Rebuilding a two-helix minibinder against a DUF1232 domain, one round at a time

The target is a DUF1232 domain-containing protein from a Deltaproteobacteria bacterium, and the binder is a 72-residue minibinder. Every structure and every outcome below was computed from predicted models; nothing was measured, so whether any of these designs really binds is unknown.

Target sequence: MKKDEIGDVAHIDFYRQLRAQLHNWAKTKGKAYEYLEYLLLAPDFFYLLVKLMFDGNVPLKAKARTGVVILYYIFPLDIVPEALLGPVGFADDLVLAVWTIRNLLGSVDREVLLKHWPSEENLFVAMEKILNVADEWLGKGAYQKLKNFFKQKVMGA
Starting binder sequence: DDERRLFLFLRFFFRSAFAVLATYGLAVAAALADGDGDDDDVEEIERDAREIIDRLFERFERFFRRFLRSQQ

This is the structural model for those sequences.
Amino acid sequence: MKKDEIGDVAHIDFYRQLRAQLHNWAKTKGKAYEYLEYLLLAPDFFYLLVKLMFDGNVPLKAKARTGVVILYYIFPLDIVPEALLGPVGFADDLVLAVWTIRNLLGSVDREVLLKHWPSEENLFVAMEKILNVADEWLGKGAYQKLKNFFKQKVMGA
Amino acid sequence: DDERRLFLFLRFFFRSAFAVLATYGLAVAAALADGDGDDDDVEEIERDAREIIDRLFERFERFFRRFLRSQQ
Repeated sequence: MKKDEIGDVAHIDFYRQLRAQLHNWAKTKGKAYEYLEYLLLAPDFFYLLVKLMFDGNVPLKAKARTGVVILYYIFPLDIVPEALLGPVGFADDLVLAVWTIRNLLGSVDREVLLKHWPSEENLFVAMEKILNVADEWLGKGAYQKLKNFFKQKVMGA
Repeated sequence: DDERRLFLFLRFFFRSAFAVLATYGLAVAAALADGDGDDDDVEEIERDAREIIDRLFERFERFFRRFLRSQQ
């Protein structure tokens, strides 16, 4: 069994268990469940990002740009304290993952992304839902502010 | 609180993994900037990054399995 295939099987089973535990946790929180359900996709988006970074069909320049994007995205999200426990703190990781993957779409075919996507939900619908929810949590226009920041730091450099 | 421990671990794991991916991407960027295109250098960078990510997965998996047993 190929190294990547062995890792894929073990990791996808782990991600499925993690999602189930987070889902059960979200059910106990009541009113916040709807937004927390989108946060439960964070393991799926993280899995996708890792698989993409080690996929030979992703150009080296795209991998390089992704590293720069992750670095610059981390700095602004450090404004939200890492000690903030629970789903709000998890949102930064989810937004980072989704934004990074969206940036890769300009460099790779959709089929490469879909090949690694482990969820039954439509990847692109899930991405747009998460970015819209992020605007609600961080205030109106937070998504646009993040886009402008990364545009200036990553693309304009 | 077990829920706090889970979310603290998730943040640590994801943040550590993002840092490794960022370092990997920056190392690739540096290799490309040399204009050399040495495939052996890029392959070594990828191999090192993959090894670190695999170790992170292993640590996270052991912690998560232990956490699940404590919930039984």

In the starting model, the binder lays two helices against the target. Helix 1 does most of the work. Its Phe7 and Leu10 meet target residues Leu18, Leu22, Trp25 and Phe90, while Phe14, Phe18 and Leu21 run along a greasy stretch that includes target Phe46, Leu49, Val50 and Ile70. Arg11 and Arg15 sit near target Gly89 and the acids Asp78, Asp92 and Asp93. Helix 2 adds Ile53, Phe57, Phe60 and Phe64, which cover target Phe54, His11, Tyr15, Phe14 and Leu18. Each round changed one or two binder residues in the best design so far, and a change was kept only if the prediction improved.

The first round changed glutamate 3 to aspartate and leucine 32 to valine, both on helix 1. With the pair, the binder was predicted to bind about as tightly as before, so the starting design stayed the best so far. Glu3 had packed on target Trp25, hydrogen-bonded to it and paired with Lys29; Asp3 kept only the packing. Val32 still touched Leu60 but lost Lys61. The shorter acid probably reaches less far, yet that cost little in the prediction.

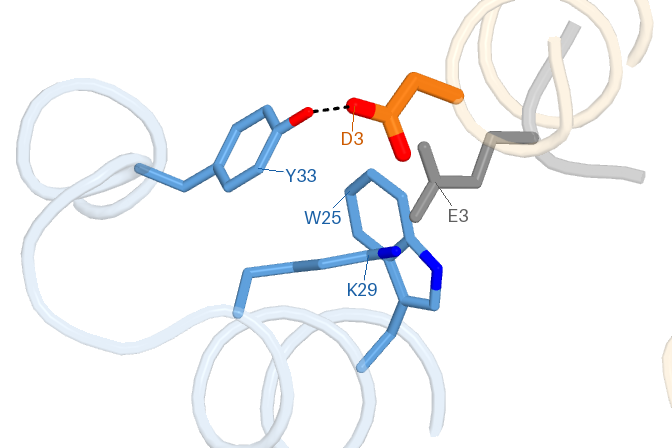
Glutamate 3 to aspartate, with the old side chain in gray, the new one in orange and target residues Trp25, Lys29 and Tyr33 in blue. Throughout, dashed lines are the polar contacts of just the one model drawn; the description keeps to bonds found in a majority of the models.

Next came arginine 50 to glutamate and leucine 68 to arginine, both on helix 2. The predicted affinity of the binder for the target held steady, and the best design so far did not change. Arg50 had packed on target Lys3 and Phe54, with its side chain hydrogen-bonded to the backbone of Phe54. Glu50 kept the Phe54 packing but lost that bond and sat near Asp4, a like charge. Arg68 made only marginal contact with Gln17 and Gln21, where Leu68 had packed on Gln21. The contacts look poorer, so they don't explain the steady result; some new packing by Leu6 on Gln21 and Trp25 may have compensated.

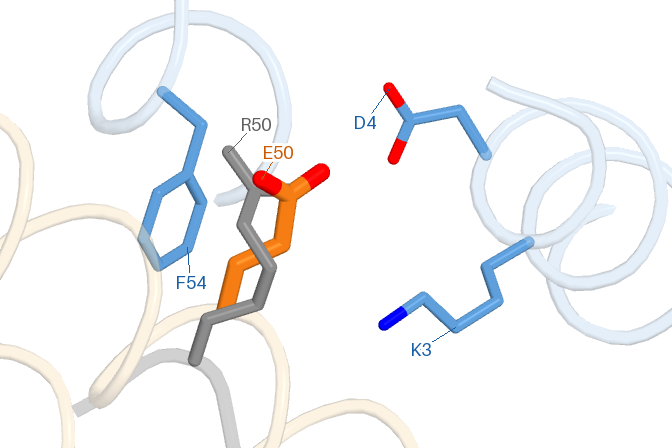
Arginine 50 to glutamate, with target residues Lys3, Asp4 and Phe54.

The third round paired phenylalanine 7 to leucine, on helix 1, with alanine 49 to glycine, on helix 2. The double variant's predicted affinity decreased, and it was dropped. Phe7 had packed on target Leu22, Trp25 and Gly86, but Leu7 kept only Gly86. Gly49 all but lost Ala49's contact with Phe54, and Glu3 lost its bond and salt bridge. Less greasy surface at both places is a likely reason, though the round can't say which change mattered more.

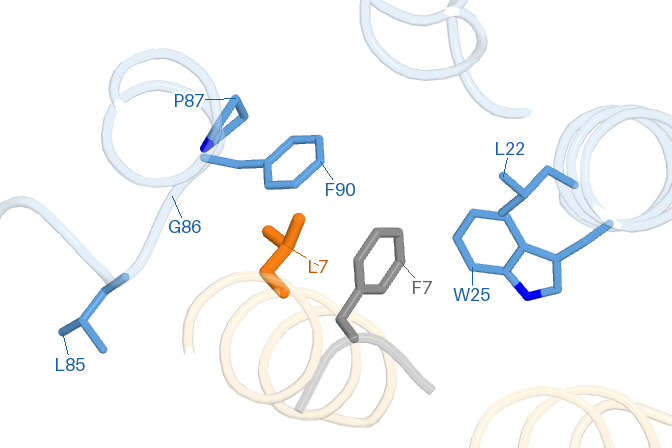
Phenylalanine 7 to leucine, with target residues Leu22, Trp25, Leu85, Gly86, Pro87 and Phe90.

Then phenylalanine 13 became threonine and phenylalanine 14 became leucine, neighbors on helix 1. The association with the target seemed to deteriorate in the prediction, so neither was kept. Phe14 had packed on target Pro43, Phe46, Phe90 and Asp93; Leu14 held only Phe46 and Asp93. Phe13's slight contact with Tyr15 disappeared with Thr13. Losing two aromatic rings probably left this greasy surface less well covered, but the two losses can't be separated here.

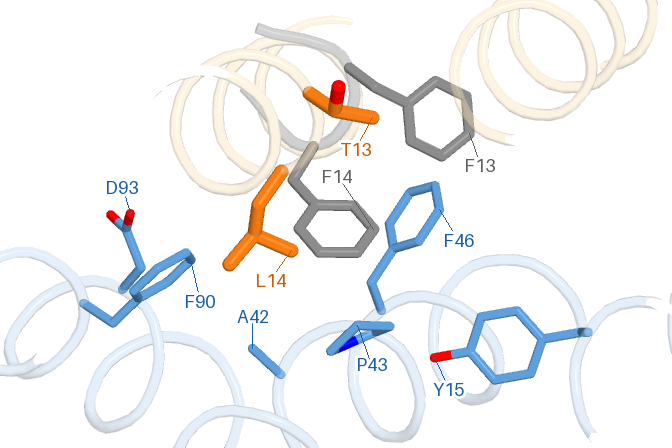
Phenylalanine 13 to threonine and phenylalanine 14 to leucine, with target residues Tyr15, Ala42, Pro43, Phe46, Phe90 and Asp93.

Leucine 10 to glycine and leucine 21 to methionine, both on helix 1, came next. For binding to the target, the pair was predicted to be strongly detrimental, and the best design so far stood. Leu10 had packed on target Leu18 and Phe90, and Gly10 retained only a trace of the Phe90 contact. Met21 still covered Leu49, Val50 and Met53, exchanging Phe54 for Phe46. The contacts point to the missing side chain at position 10 as the likelier problem, and glycine can also loosen a helix, but the round did not test the two apart.

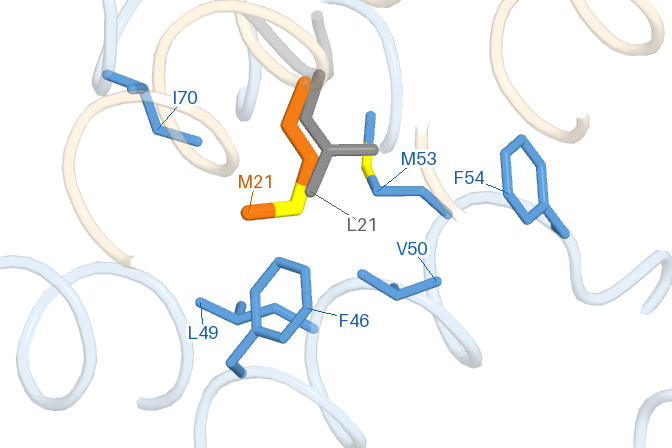
Leucine 21 to methionine, with target residues Phe46, Leu49, Val50, Met53, Phe54 and Ile70.

The sixth round changed arginine 15 to tryptophan and alanine 22 to glutamate. With both in place, the binder was predicted to bind less tightly, and they were not carried forward. Arg15 had formed salt bridges with target Asp78, Asp92 and Asp93. Trp15 has no charge to offer them and only grazed Ile79 and Val80. Glu22 packed on Ile70 and Leu71, a greasy spot that gives a charge little in return. Lost charge pairing at position 15 is a plausible cause, with Glu22 a possible contributor.

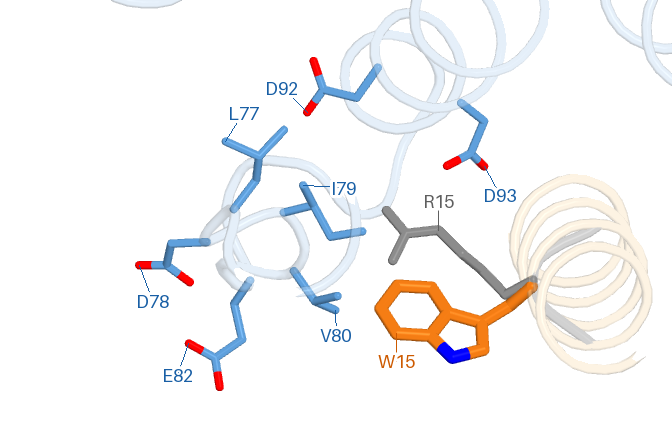
Arginine 15 to tryptophan, with target residues Leu77, Asp78, Ile79, Val80, Glu82, Asp92 and Asp93.

Arginine 11 to asparagine and glycine 25 to tyrosine followed, again on helix 1. The binder's predicted affinity for the target fell a long way, and the best design so far was unchanged. Arg11's side chain had been hydrogen-bonded to the backbone of target Gly89, and Gly25 had sat lightly by Lys63, Ala64 and Gly67. For the variant, the model did not settle on a trustworthy placement, so its new contacts can't be read. Asparagine is shorter and uncharged, and tyrosine is bulky where there had been no side chain; either could be to blame.

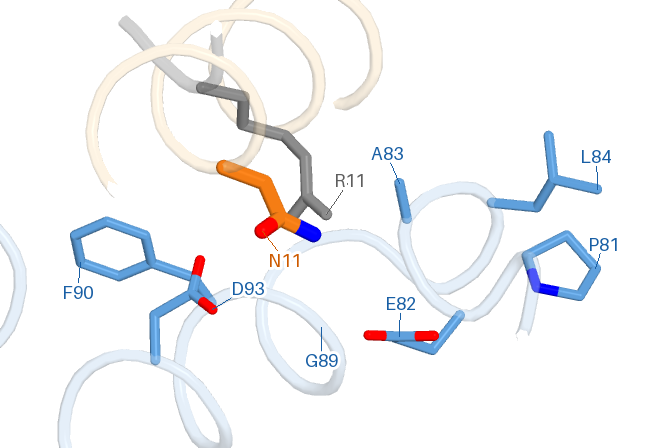
Arginine 11 to asparagine, with target residues Pro81, Glu82, Ala83, Leu84, Gly89, Phe90 and Asp93.

Position 11 came up again, this time as arginine 11 to lysine together with tyrosine 24 to asparagine. The double variant's predicted affinity decreased, and it was set aside. Lys11 kept the bond to the backbone of Gly89 and gained salt bridges with target Asp92 and Asp93. Tyr24 had packed on Met53, Phe54 and Lys63 and bonded to the backbone of Met53, whereas Asn24 barely reached Met53 and Phe54. Since position 11 looks well served, the loss of the tyrosine ring is the likelier cause, though this remains an inference from a paired change.

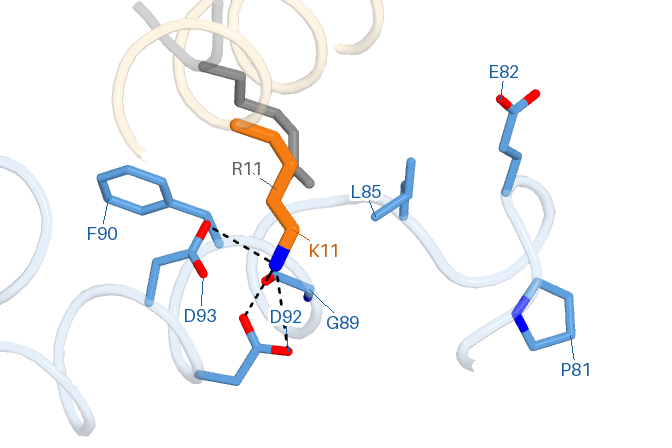
Arginine 11 to lysine, with target residues Pro81, Glu82, Leu85, Gly89, Phe90, Asp92 and Asp93.

Round nine made a single change on helix 2, glutamate 61 to aspartate. With it, the binder appeared to bind the target more tightly in the prediction, so Asp61 became part of the best design so far. Glu61 had only brushed target Phe14, while Asp61 packed on it. The shorter side chain may simply fit better beside that ring, but the change in contact is small and doesn't fully account for the gain.

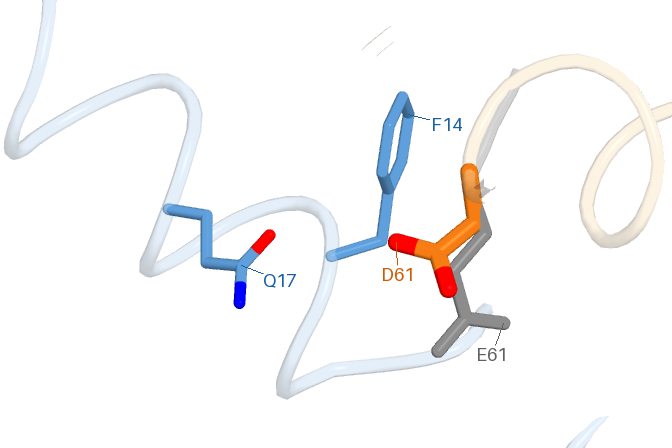
Glutamate 61 to aspartate, with target residues Phe14 and Gln17.

Leucine 10 to alanine was then tried with glutamate 46 to asparagine on helix 2. The association with the target was predicted to weaken, and the design with Asp61 stayed on top. Leu10 now packed on target Leu18, Leu22 and Phe90; Ala10 kept only Phe90. Asn46 nearly lost Glu46's packing on Phe54. The smaller side chain at position 10 probably left part of the greasy pocket unfilled, though Asn46 may share the blame.

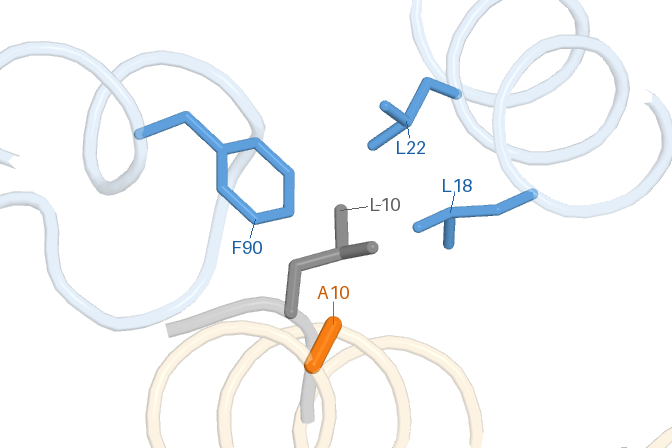
Leucine 10 to alanine, with target residues Leu18, Leu22 and Phe90.

The next round put leucine 6 to phenylalanine together with leucine 10 to isoleucine. For binding to the target, this pair was predicted to be beneficial, and both changes joined the best design so far. Leu6 had packed on target Trp25, while Phe6 covered Leu18, Gln21 and Leu22. Ile10 held the same three residues as Leu10. The larger ring at position 6 probably buries more greasy surface, but the two changes were never separated.

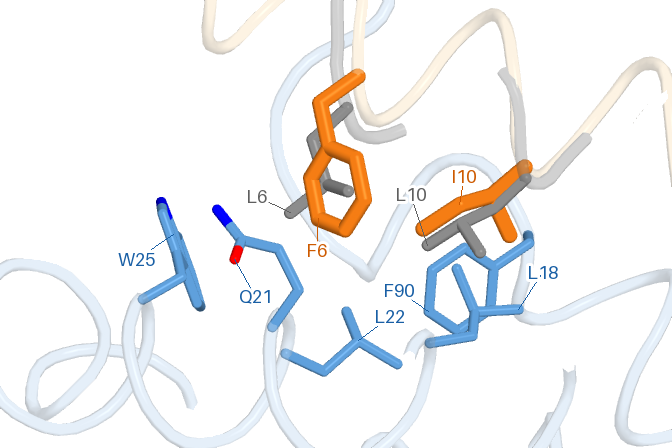
Leucine 6 to phenylalanine and leucine 10 to isoleucine, with target residues Leu18, Gln21, Leu22, Trp25 and Phe90.

Valine 28 to isoleucine, on helix 1, and phenylalanine 57 to tyrosine, on helix 2, were tried next. The predicted affinity of the binder rose, and both were carried forward. Ile28 kept Val28's packing on target Leu60 and Ala64 and added Lys63. Tyr57 kept His11 and Tyr15, exchanged Val50 for Phe14, and formed a hydrogen bond with Tyr15. A slightly larger greasy side chain and a ring that can also hydrogen-bond both suit their surroundings, so either or both may have helped.

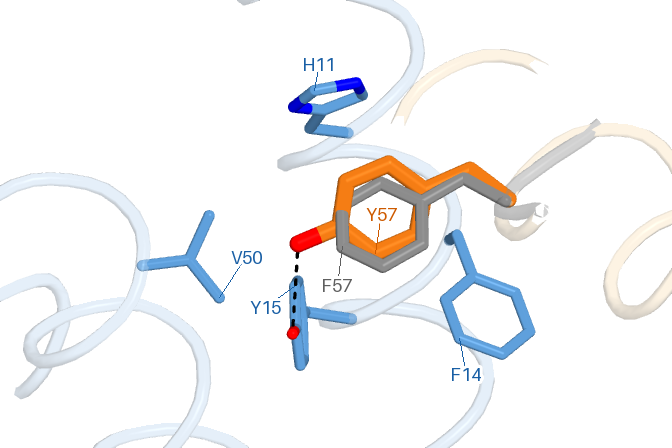
Phenylalanine 57 to tyrosine, with target residues His11, Phe14, Tyr15 and Val50.

Round thirteen returned to position 61 with aspartate 61 to serine. The variant's predicted affinity was maintained, so Asp61 stayed. Ser61 barely touched target Phe14, where Asp61 had packed. Serine is small and uncharged, so neither the acid nor that contact seems essential here.

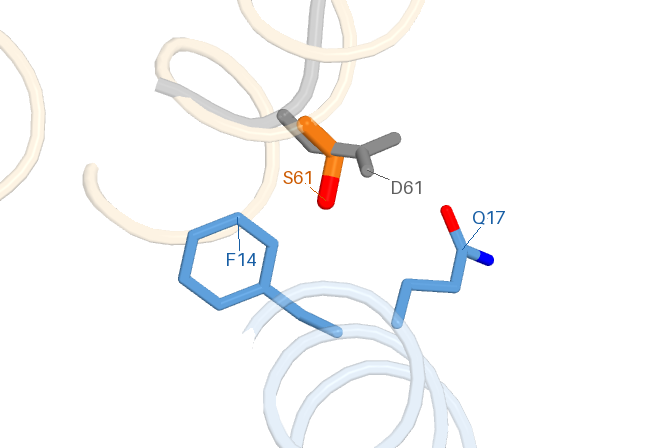
Aspartate 61 to serine, with target residues Phe14 and Gln17.

Phenylalanine 7 to serine and isoleucine 28 to glycine came as a pair. With them, the binder was predicted to bind far less tightly, and neither was kept. Phe7 had by now packed on target Leu22, Trp25, Gly86, Pro87 and Phe90. Ser7 gave up all of that for one hydrogen bond to the backbone of Gly89. Gly28 barely touched Leu60, where Ile28 had also covered Lys63 and Ala64. Two greasy side chains were lost at once, which is probably why the drop was large.

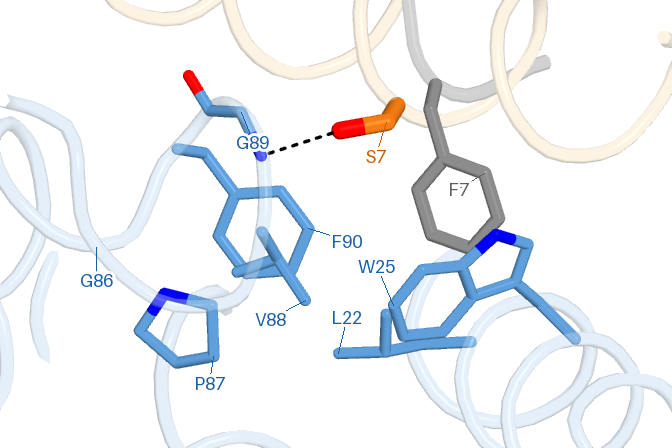
Phenylalanine 7 to serine, with target residues Leu22, Trp25, Gly86, Pro87, Val88, Gly89 and Phe90.

Phenylalanine 7 to leucine was then tested alone. The binder's predicted hold on the target was about the same, and Phe7 remained. Leu7 packed only on target Trp25, but Phe6 also moved onto Trp25, which may have covered part of the loss. In this design, at least, a greasy side chain at position 7 seems to be enough without the ring.

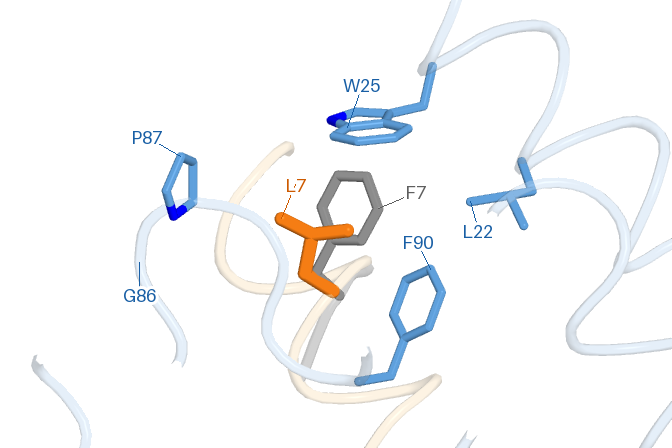
Phenylalanine 7 to leucine, with target residues Leu22, Trp25, Gly86, Pro87 and Phe90.

Alanine 19 to arginine, on helix 1, and arginine 65 to asparagine, on helix 2, were next. For binding to the target, the pair was predicted to be neutral, and the best design so far stayed as it was. Position 19 only grazed target Ile74, and position 65 only grazed Gln17, both before and after. Side chains with so little contact would be expected to matter little.

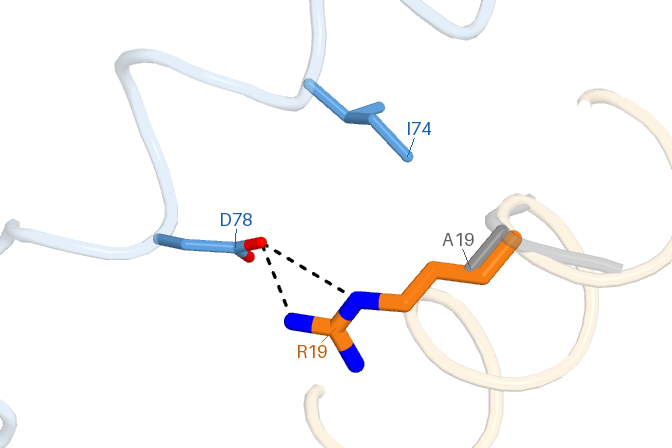
Alanine 19 to arginine, with target residues Ile74 and Asp78.

Then came phenylalanine 18 to leucine, in the middle of helix 1. The association with the target seemed to hold in the prediction, and Phe18 was retained. Phe18 packed on target Phe46, Leu49, Ile70, Ile74, Asp93, Leu96 and Ala97; Leu18 kept Phe46, Ile70, Asp93 and Leu96. Leucine is still greasy, which may be why losing several contacts did not show.

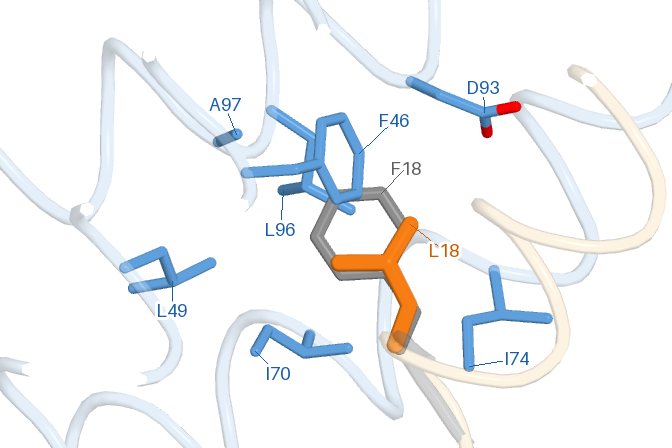
Phenylalanine 18 to leucine, with target residues Phe46, Leu49, Ile70, Ile74, Asp93, Leu96 and Ala97.

Phenylalanine 13 to leucine was tried by itself. With this change, the binder was predicted to bind less tightly, so Phe13 stayed. Phe13 had packed on target Phe14 and Tyr15, while Leu13 kept only Phe14, and Phe60 of the binder lost its own packing on Phe14. Beside two aromatic target residues, a ring probably serves better than leucine.

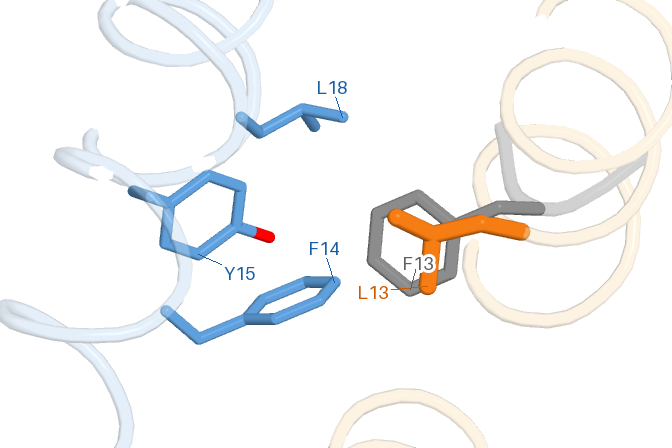
Phenylalanine 13 to leucine, with target residues Phe14, Tyr15 and Leu18.

Phenylalanine 60 to asparagine, on helix 2, followed. The variant's predicted affinity decreased, and Phe60 was kept. Asn60 still packed on target Phe14, but Ile10 lost Leu22 and Tyr57 lost Phe14. A polar side chain is a poor match for an aromatic ring, which probably explains some of the drop.

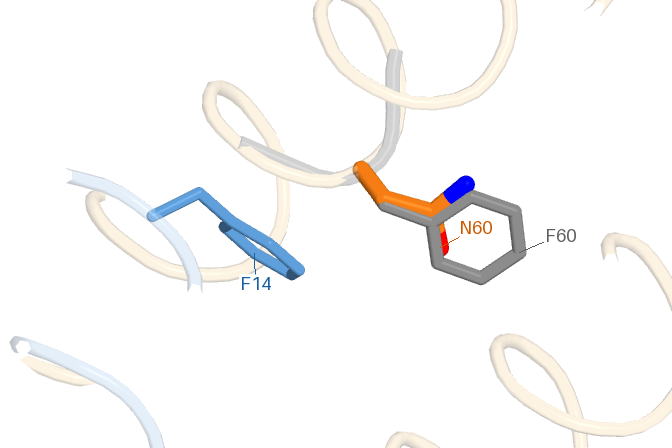
Phenylalanine 60 to asparagine, with target residue Phe14.

That leaves the design from round twelve as the best overall. It differs from the start by phenylalanine 6, isoleucine 10, isoleucine 28, tyrosine 57 and aspartate 61, and it was predicted to bind far better than the starting design.

Final binder sequence: DDERRFFLFIRFFFRSAFAVLATYGLAIAAALADGDGDDDDVEEIERDAREIIDRLYERFDRFFRRFLRSQQ

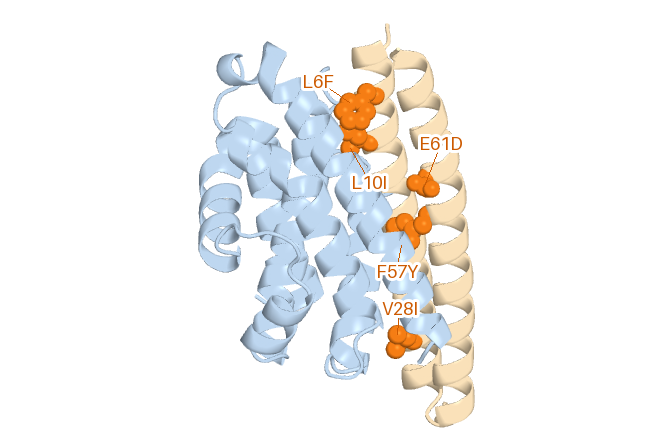
The whole final complex, with the target in pale blue, the binder in pale orange and the side chains that differ from the start shown as orange spheres.

What does this target want from a binder? The predictions favor a continuous greasy face on helix 1. Position 10 appears to need a branched greasy side chain such as leucine or isoleucine, since the variants with glycine and alanine both fell, though each had a partner change. Phenylalanine at position 6 and isoleucine at position 28 came with gains, also in pairs. Position 7 should stay greasy: leucine held when tried alone, while serine was part of a large drop. Position 18 accepts phenylalanine or leucine. Position 13 favors phenylalanine, as leucine alone cost affinity in the prediction, and phenylalanine 14 and tyrosine 24 look worth keeping, with less certainty.

Near target Gly89, Asp92 and Asp93, the models favor positive charge at positions 11 and 15. Lysine at 11 kept good contacts, but its round also changed Tyr24, so arginine remains the safer choice. On helix 2, phenylalanine 60 is favored over asparagine, and tyrosine 57 suits the patch around target His11, Phe14 and Tyr15. Position 61 is forgiving of small polar side chains, and positions 3, 19, 32, 50, 65 and 68 tolerated the changes tried. The things to avoid are glycine or small polar residues on the greasy face, and giving up the positive charges that face the target's acids.